Target, Mth938-like domain-containing protein from Thermodesulfobacteriota: MAHIDDYSFGSMTIDGHAFHEDVTIVRGKAAGGWWRKSGHLAGIQDLKDVVAARPKVLVLGTGSSGLLQIDPALPGLLREQGIELIAQPTPQAVATFNRLAQQSLDVAGAFHLTC

Starting design, a 78-residue minibinder: SYSFKSAEEFIEKVRKELPDFIVSDEFINLVNEVAKTLEEEAFEKLYVEADKHIKDIEDRKKFHKMFMALHEFLLANQ

Modelled complex:
């Protein structure tokens, strides 16, 4: 079960491993290199690994000040796959992810680390 | 990895590393505002403005690394 140890602008530590690029957590495995087709828009095309894992919830961190835009179609498309989207600025998203993972909910994360 | 001693050095490195990116007066003004104010909002404006104009994924990765090195340099010299 993955745990986010720390988050600051441009940096996240997950299970003791530091990440300095946008990061996903899927089935308890953290991976850097979450680069989107558009730098400040998240769409379904950017979440293929998440959708393939079929979590119950995706927690999406929208950056330190919440500036990552979300494709208006994304919540509905995820719901069609059985995935609830919780989108929050990344500081709040960290807390939400850790809480849900601690409760043993099938949760994935996708986190924008900068603005 | 990148290391900078000034905002001017950052701008010159961006020119060299991202030959297809146009270093506009707007971009330069945003870099100078970051260096002058050190405000998080100024860093955000710079990153978002640059990100609009960098379409190649490898160039976005390079800019990200240069930006984070600038951020580290400026905050260490507060």
């Amino acid at each position: 079960m993955a745990h986010i140890d720390d988050y600051s602008f441009g940096s996240m530590t997950i299970d003791g491993h530091a990440f300095h690029e946008d990061v996903t957590i899927v089935r308890g495995k953290a991976a850097g290199g979450w680069w989107r087709k558009s730098g400040h828009l998240a769409g379904i095309q950017d979440l293929k690994d998440v959708v393939a894992a079929r979590p119950k919830v995706l927690v999406l961190g929208t950056g330190s000040s919440g500036l990552l835009q979300i494709d208006p179609a994304l919540p509905g498309l995820l719901r069609e796959q059985g995935i609830e989207l919780i989108a929050q600025p990344t500081p709040q998203a960290v807390a939400t992810f850790n809480r849900l993972a601690q409760q043993s909910l099938d949760v994935a994360g996708a986190f924008h680390l900068t603005c | 990895s990148y290391s900078f001693k000034s905002a001017e050095e950052f701008i010159e490195k961006v020119r060299k590393e991202l030959p297809d990116f146009i270093v506009s007066d707007e971009f330069i003004n945003l870099v100078n505002e970051v260096a002058k104010t050190l405000e998080e909002e100024a860093f955000e404006k710079l990153y978002v403005e640059a990100d609009k104009h960098i379409k190649d994924i490898e160039d976005r990765k390079k800019f990200h690394k240069m930006f984070m090195a600038l951020h580290e340099f400026l905050l260490a010299n507060q």

Every structure and binding outcome here comes from prediction, and none has been measured.

## Mutant 1: R60K

R60K against the starting design, the initial baseline: the predicted advantage goes to the baseline. Arg60, on binder helix 4, hydrogen-bonds to the backbone of target Arg36 and Lys37. The lysine mutant has no reliable pose. Lysine keeps the charge, so the likely loss is arginine's reach and its flat guanidinium group, which can serve neighboring backbone carbonyls at once.

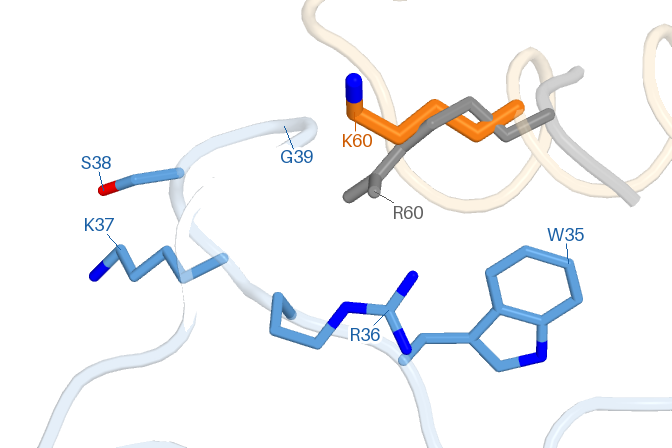
R60K beside target Trp35 to Gly39, with the old side chain in gray, the new one in orange and target residues in blue. Throughout, dashed lines are the polar contacts of just the one model drawn; the description keeps to bonds found in a majority of the models.

## Mutant 2: R60I

Predicted engagement of the target wanes with R60I. Isoleucine has no side-chain donor for the backbone of target Arg36 and Lys37, and the complex is not confidently modelled. Together with the lysine result, this suggests that neither charge nor hydrophobic bulk replaces arginine's hydrogen bonding.

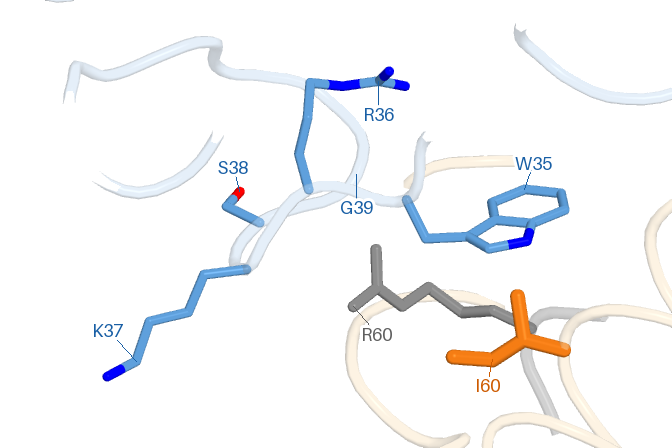
R60I next to the target loop from Trp35 to Gly39.

## Mutant 3: D51H, K61A

The model output for D51H with K61A is impaired binding. In the baseline, Asp51 on binder helix 3 rests against target Gly39 and His40 and hydrogen-bonds to the latter, while Lys61 on helix 4 lies against target Trp35. Histidine removes the negative charge and alanine removes the long chain covering the indole. Either could be responsible, and the mutant's placement is too uncertain to separate them.

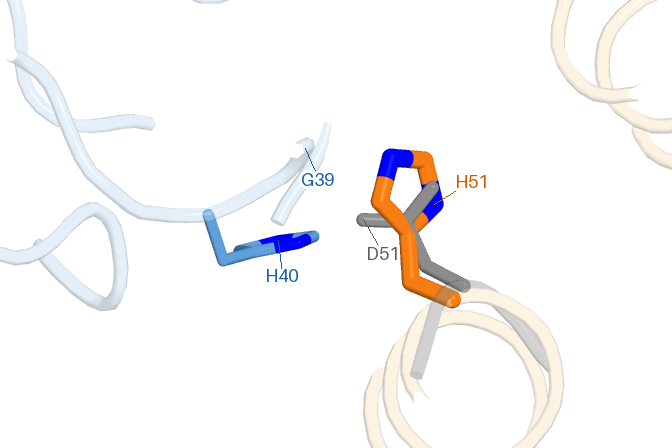
D51H near target Gly39 and His40, with the mutant laid onto the baseline's pose.

## Mutant 4: V48S, R60E

The modelled interaction suffers with V48S and R60E. Serine replaces a binder valine that packs against target His40, and glutamate puts an acceptor where Arg60 donates to the target backbone. No dependable pose emerges. The earlier losses at position 60 make R60E the natural suspect, though V48S may contribute.

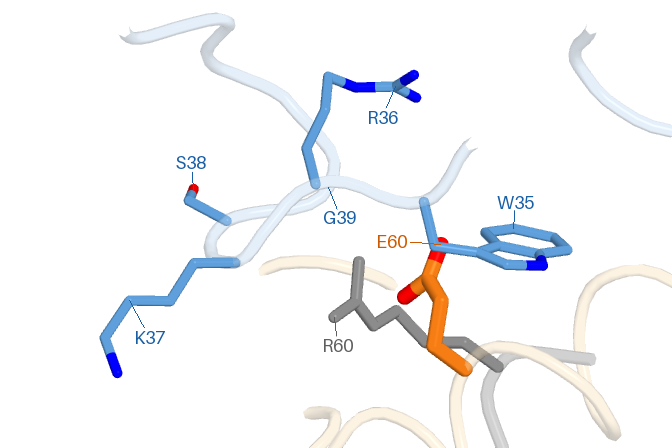
R60E with target residues Trp35 to Gly39.

## Mutant 5: F67G, H71D

The predicted effect of F67G and H71D on binding is detrimental. Phe67 and His71, a turn apart on binder helix 4, both touch target Phe9. The substitutions remove both rings and bring a carboxylate toward a nonpolar surface, and glycine may also loosen the helix. The mutant is not placed with confidence, which fits a need to keep Phe9 covered.

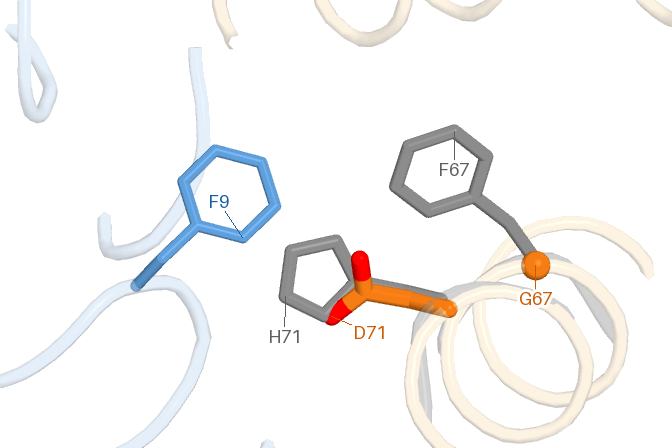
F67G and H71D around target Phe9, with the mutant superimposed on the baseline's pose.

## Mutant 6: E44S, I57T, R60L, M68F

E44S, I57T, R60L and M68F against the baseline: predicted binding favors the baseline. Glu44, on binder helix 3, hydrogen-bonds to target Ser65 and leans on Leu67 and Cys115. On helix 4, Ile57 meets target Trp35, and Met68 meets Phe9 and Gly10. Where the mutant sits is unclear. Losing Arg60 could be enough, so little can be concluded about the other substitutions.

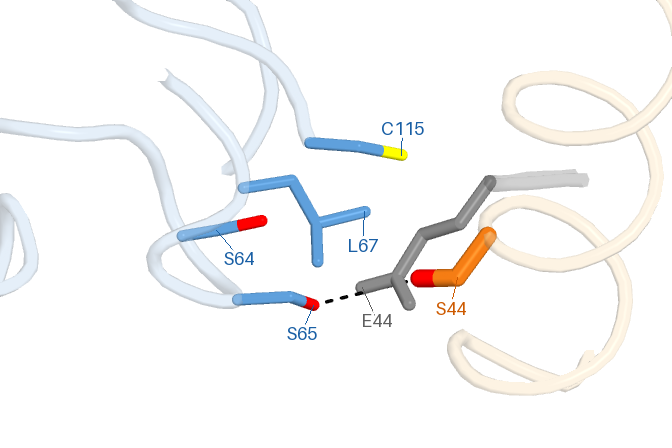
E44S among target Ser64, Ser65, Leu67 and Cys115.

## Mutant 7: E44K, Y47F, D51W, K61Q

With E44K, Y47F, D51W and K61Q, computed engagement of the target declines. The set reverses the binder's charge near target Ser65, strips the hydroxyl from a tyrosine lying against His40, Thr114 and Cys115, puts a large ring by Gly39 and shortens the side chain on Trp35. No trustworthy pose shows which matters. Like mutant 3, this one changes both binder Asp51 and Lys61.

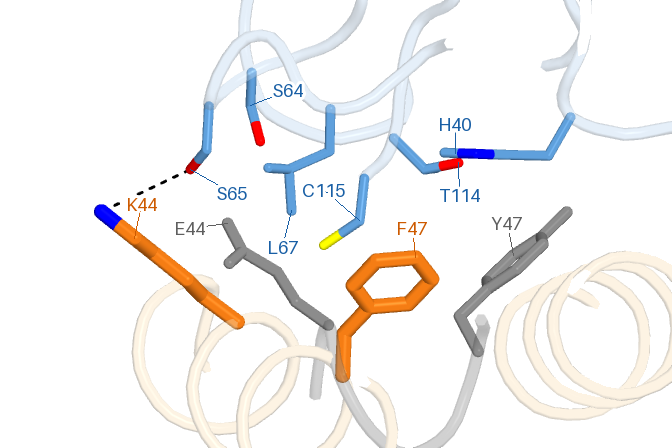
E44K and Y47F with target His40, Ser64, Ser65, Leu67, Thr114 and Cys115.

## Mutant 8: Y47R

For Y47R, the model returns essentially unaltered binding. Arginine on binder helix 3 keeps the tyrosine's contact with target Cys115 but gives up His40 and Thr114. The aromatic ring therefore seems dispensable, or a long cationic chain makes up for it. The baseline stays.

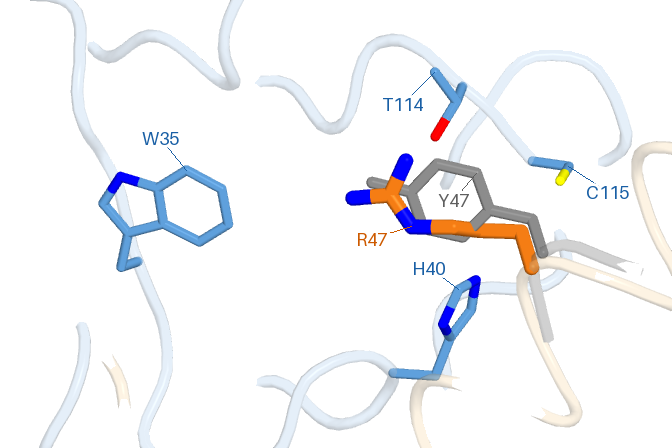
Y47R near target Trp35, His40, Thr114 and Cys115.

## Mutant 9: E44Y, I57A

The predicted interaction is largely unaffected by E44Y and I57A. Binder Tyr44 loses the hydrogen bond to target Ser65, keeps Leu67 and Cys115, and reaches His40. Ala57 no longer holds Trp35.

Nearby binder residues adjust. Glu40 hydrogen-bonds to target Ser64 and Ser65, Asp51 trades packing on Gly39 for a hydrogen bond to its backbone, and Tyr47 leaves Thr114 and Cys115. Gains and losses may cancel, and neither substitution is carried forward.

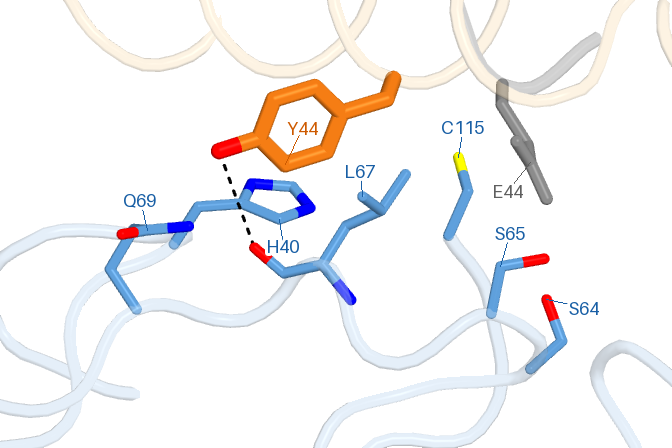
E44Y with target His40, Ser64, Ser65, Leu67, Gln69 and Cys115.

## Mutant 10: F43Y, E44I, V48A, K61Y

Together, F43Y, E44I, V48A and K61Y have an adverse effect on predicted binding. Binder Phe43, which only grazes target Cys115, gains a hydroxyl. Isoleucine cannot hydrogen-bond to target Ser65, alanine offers His40 less surface, and tyrosine puts a rigid ring beside Trp35. The modelled arrangement is too doubtful to single out a cause.

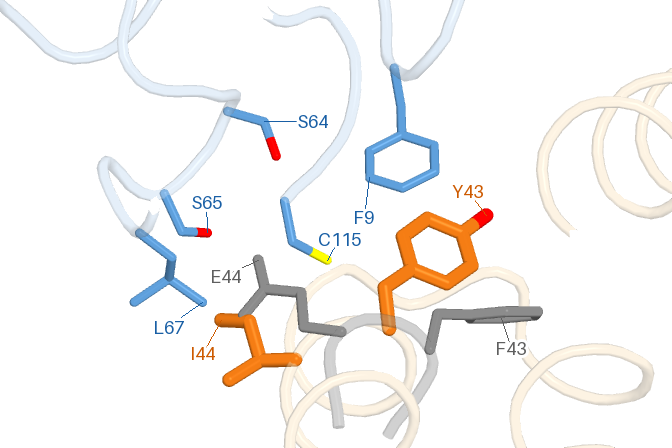
F43Y and E44I with target Phe9, Ser64, Ser65, Leu67 and Cys115.

## Mutant 11: Y47K

Y47K against the baseline: the mutant has the predicted advantage and becomes the new baseline. Like arginine, binder Lys47 retains only target Cys115. Elsewhere, binder Phe43 now meets target Phe9, and binder Phe67 reaches Cys115.

Cys115 ends the target chain as modelled, so a positive charge may suit its terminal carboxylate. Arginine only tied, however, so charge cannot be the whole reason. The slimmer lysine may let the neighboring phenylalanines settle against the target.

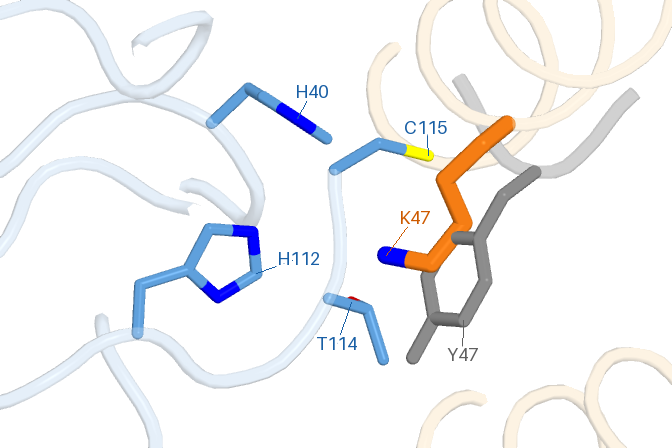
Y47K beside target His40, His112, Thr114 and Cys115.

## Mutant 12: E40Q, K47I

Modelled engagement weakens with E40Q and K47I. Binder Gln40 touches target Phe9 and hydrogen-bonds to Ser64, where the glutamate had no consistent partner. Ile47 still meets target Cys115, but binder Phe67 loses that residue and Asp51 leaves Gly39. A branched, uncharged side chain may suit position 47 less well than lysine, although the pair is not separated. Added contacts evidently do not guarantee a better prediction.

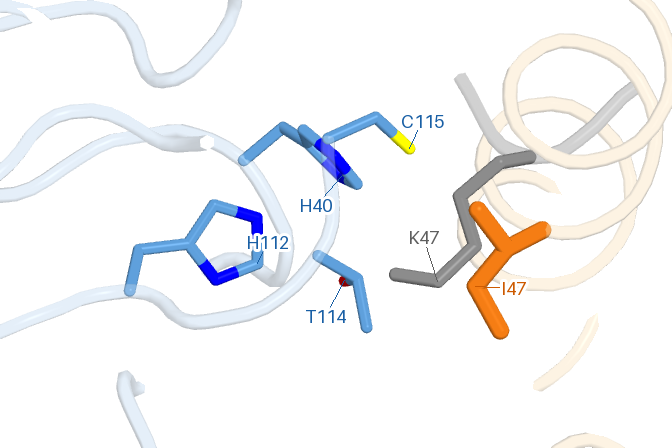
K47I beside target His40, His112, Thr114 and Cys115.

## Mutant 13: F43W, E44K

The model gives F43W with E44K about the same binding as the baseline. Binder Trp43 keeps target Phe9, while Lys44 hydrogen-bonds to Ser65 and packs against it and Cys115, without Leu67. A serine hydroxyl can both donate and accept, which may explain why either charge can pair with it.

Binder Glu40 picks up target Phe9 and Ser64, but Val48 loses His40, and Asp51 loses its Gly39 contact and its hydrogen bond to His40. The baseline is kept.

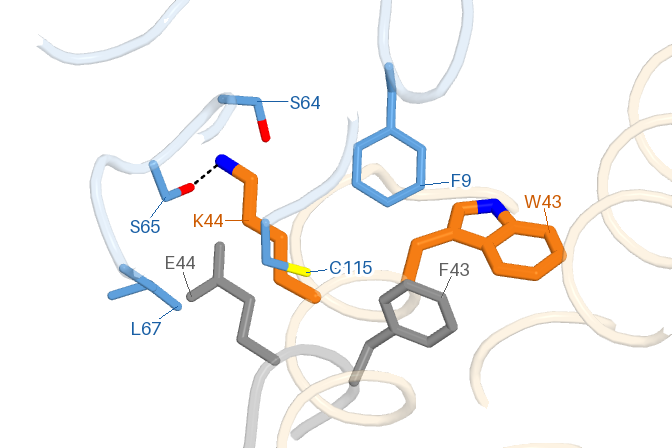
F43W and E44K with target Phe9, Ser64, Ser65, Leu67 and Cys115.

## Mutant 14: E39S, V48A, H71R, E72K

The predicted interaction benefits from E39S, V48A, H71R and E72K, and all four enter the baseline. Binder Ala48 leaves target His40 and just brushes Cys115, while Arg71 takes over the contact with Phe9, possibly helped by cation–π attraction. Positions 39, in a loop, and 72, on helix 4, make no lasting target contact before or after.

Binder Glu44 exchanges target Leu67 for Phe9 and gains a hydrogen bond to Ser64, and Lys47 gains one to Thr114. Binder Phe43 loses Phe9, and Asp51 its hydrogen bond to His40. Helix 3 may be seating differently, and the binder is also more positive, but no single substitution can be credited.

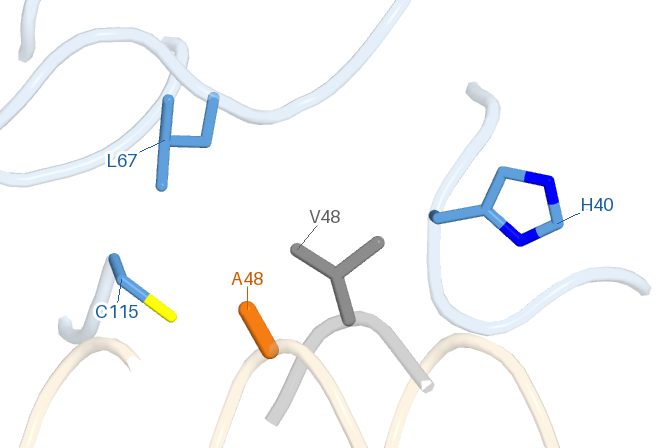
V48A near target His40, Leu67 and Cys115.

## Mutant 15: F43M

The computed effect of F43M on binding is strongly detrimental. Neither the phenylalanine nor the methionine on binder helix 3 touches the target consistently, so contacts do not explain the loss. The ring may brace the binder's own helices or shape the surface near target Phe9. That would fit the tolerance of tryptophan in mutant 13, while the tyrosine in mutant 10 came with too many other changes to judge.

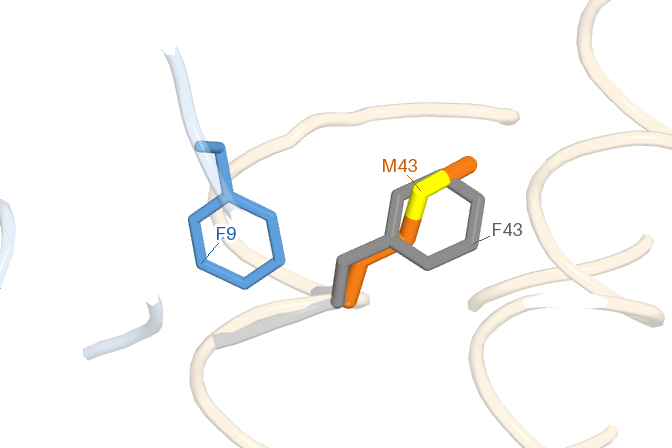
F43M and target Phe9.

## Mutant 16: L38G, K52I

L38G and K52I against the baseline: the prediction favors the mutant, and both are kept. On binder helix 3, Lys52 only skims target His40, whereas isoleucine packs against it, plausibly restoring the nonpolar cover lost with Val48. Position 38 has no regular target contact either way, but glycine could ease the loop leading into helix 3, so the gain belongs to the pair.

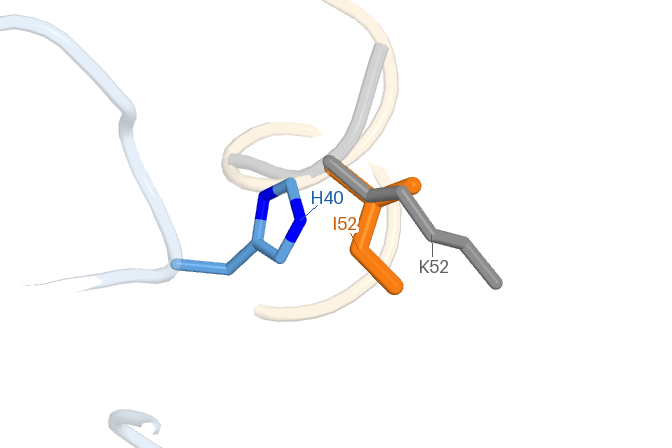
K52I beside target His40.

## Final design

The best design overall is mutant 16: SYSFKSAEEFIEKVRKELPDFIVSDEFINLVNEVAKTGSEEAFEKLKAEADIHIKDIEDRKKFHKMFMALRKFLLANQ

It carries L38G, E39S, Y47K, V48A, K52I, H71R and E72K. Its interface is confidently modelled, and its predicted binding is far better than that of the starting design.

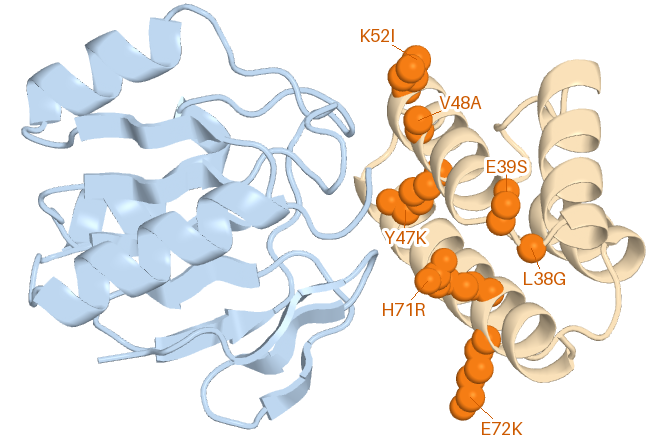
The whole final complex, with the target in pale blue, the binder in pale orange and side chains that differ from the start as orange spheres.

## What this target wants

The predictions favor binder helices 3 and 4 laid across the target's loops. On helix 4, the clearest preference is arginine at 60, which hydrogen-bonds to the backbone of target Arg36 and Lys37 and lies against Ser38 and Gly39. Binder Ile57, Lys61 and His64 cover target Trp35, and His64 also bonds to the backbone of His20. Target Phe9 is surrounded by binder Phe43, Glu44, Phe67 and Arg71, with Met68 on neighboring Gly10, suggesting a preference for rings and long side chains there.

On helix 3, the predictions favor an aromatic ring at 43 and lysine at 47, which meets target Thr114 and Cys115 and is the only improvement isolated by a single substitution. Binder Asp51 sits against target Gly39, and nonpolar Ile52 against His40. Position 44 looks more permissive: glutamate bonds to target Ser65, but mutants with tyrosine or lysine there can match their baselines.

The predictions argue most directly against replacing binder Arg60 or putting methionine at 43. With less certainty, since the changes came in groups, they discourage stripping the side chains around target Phe9, placing isoleucine at 47, or changing binder Asp51 and Lys61 together.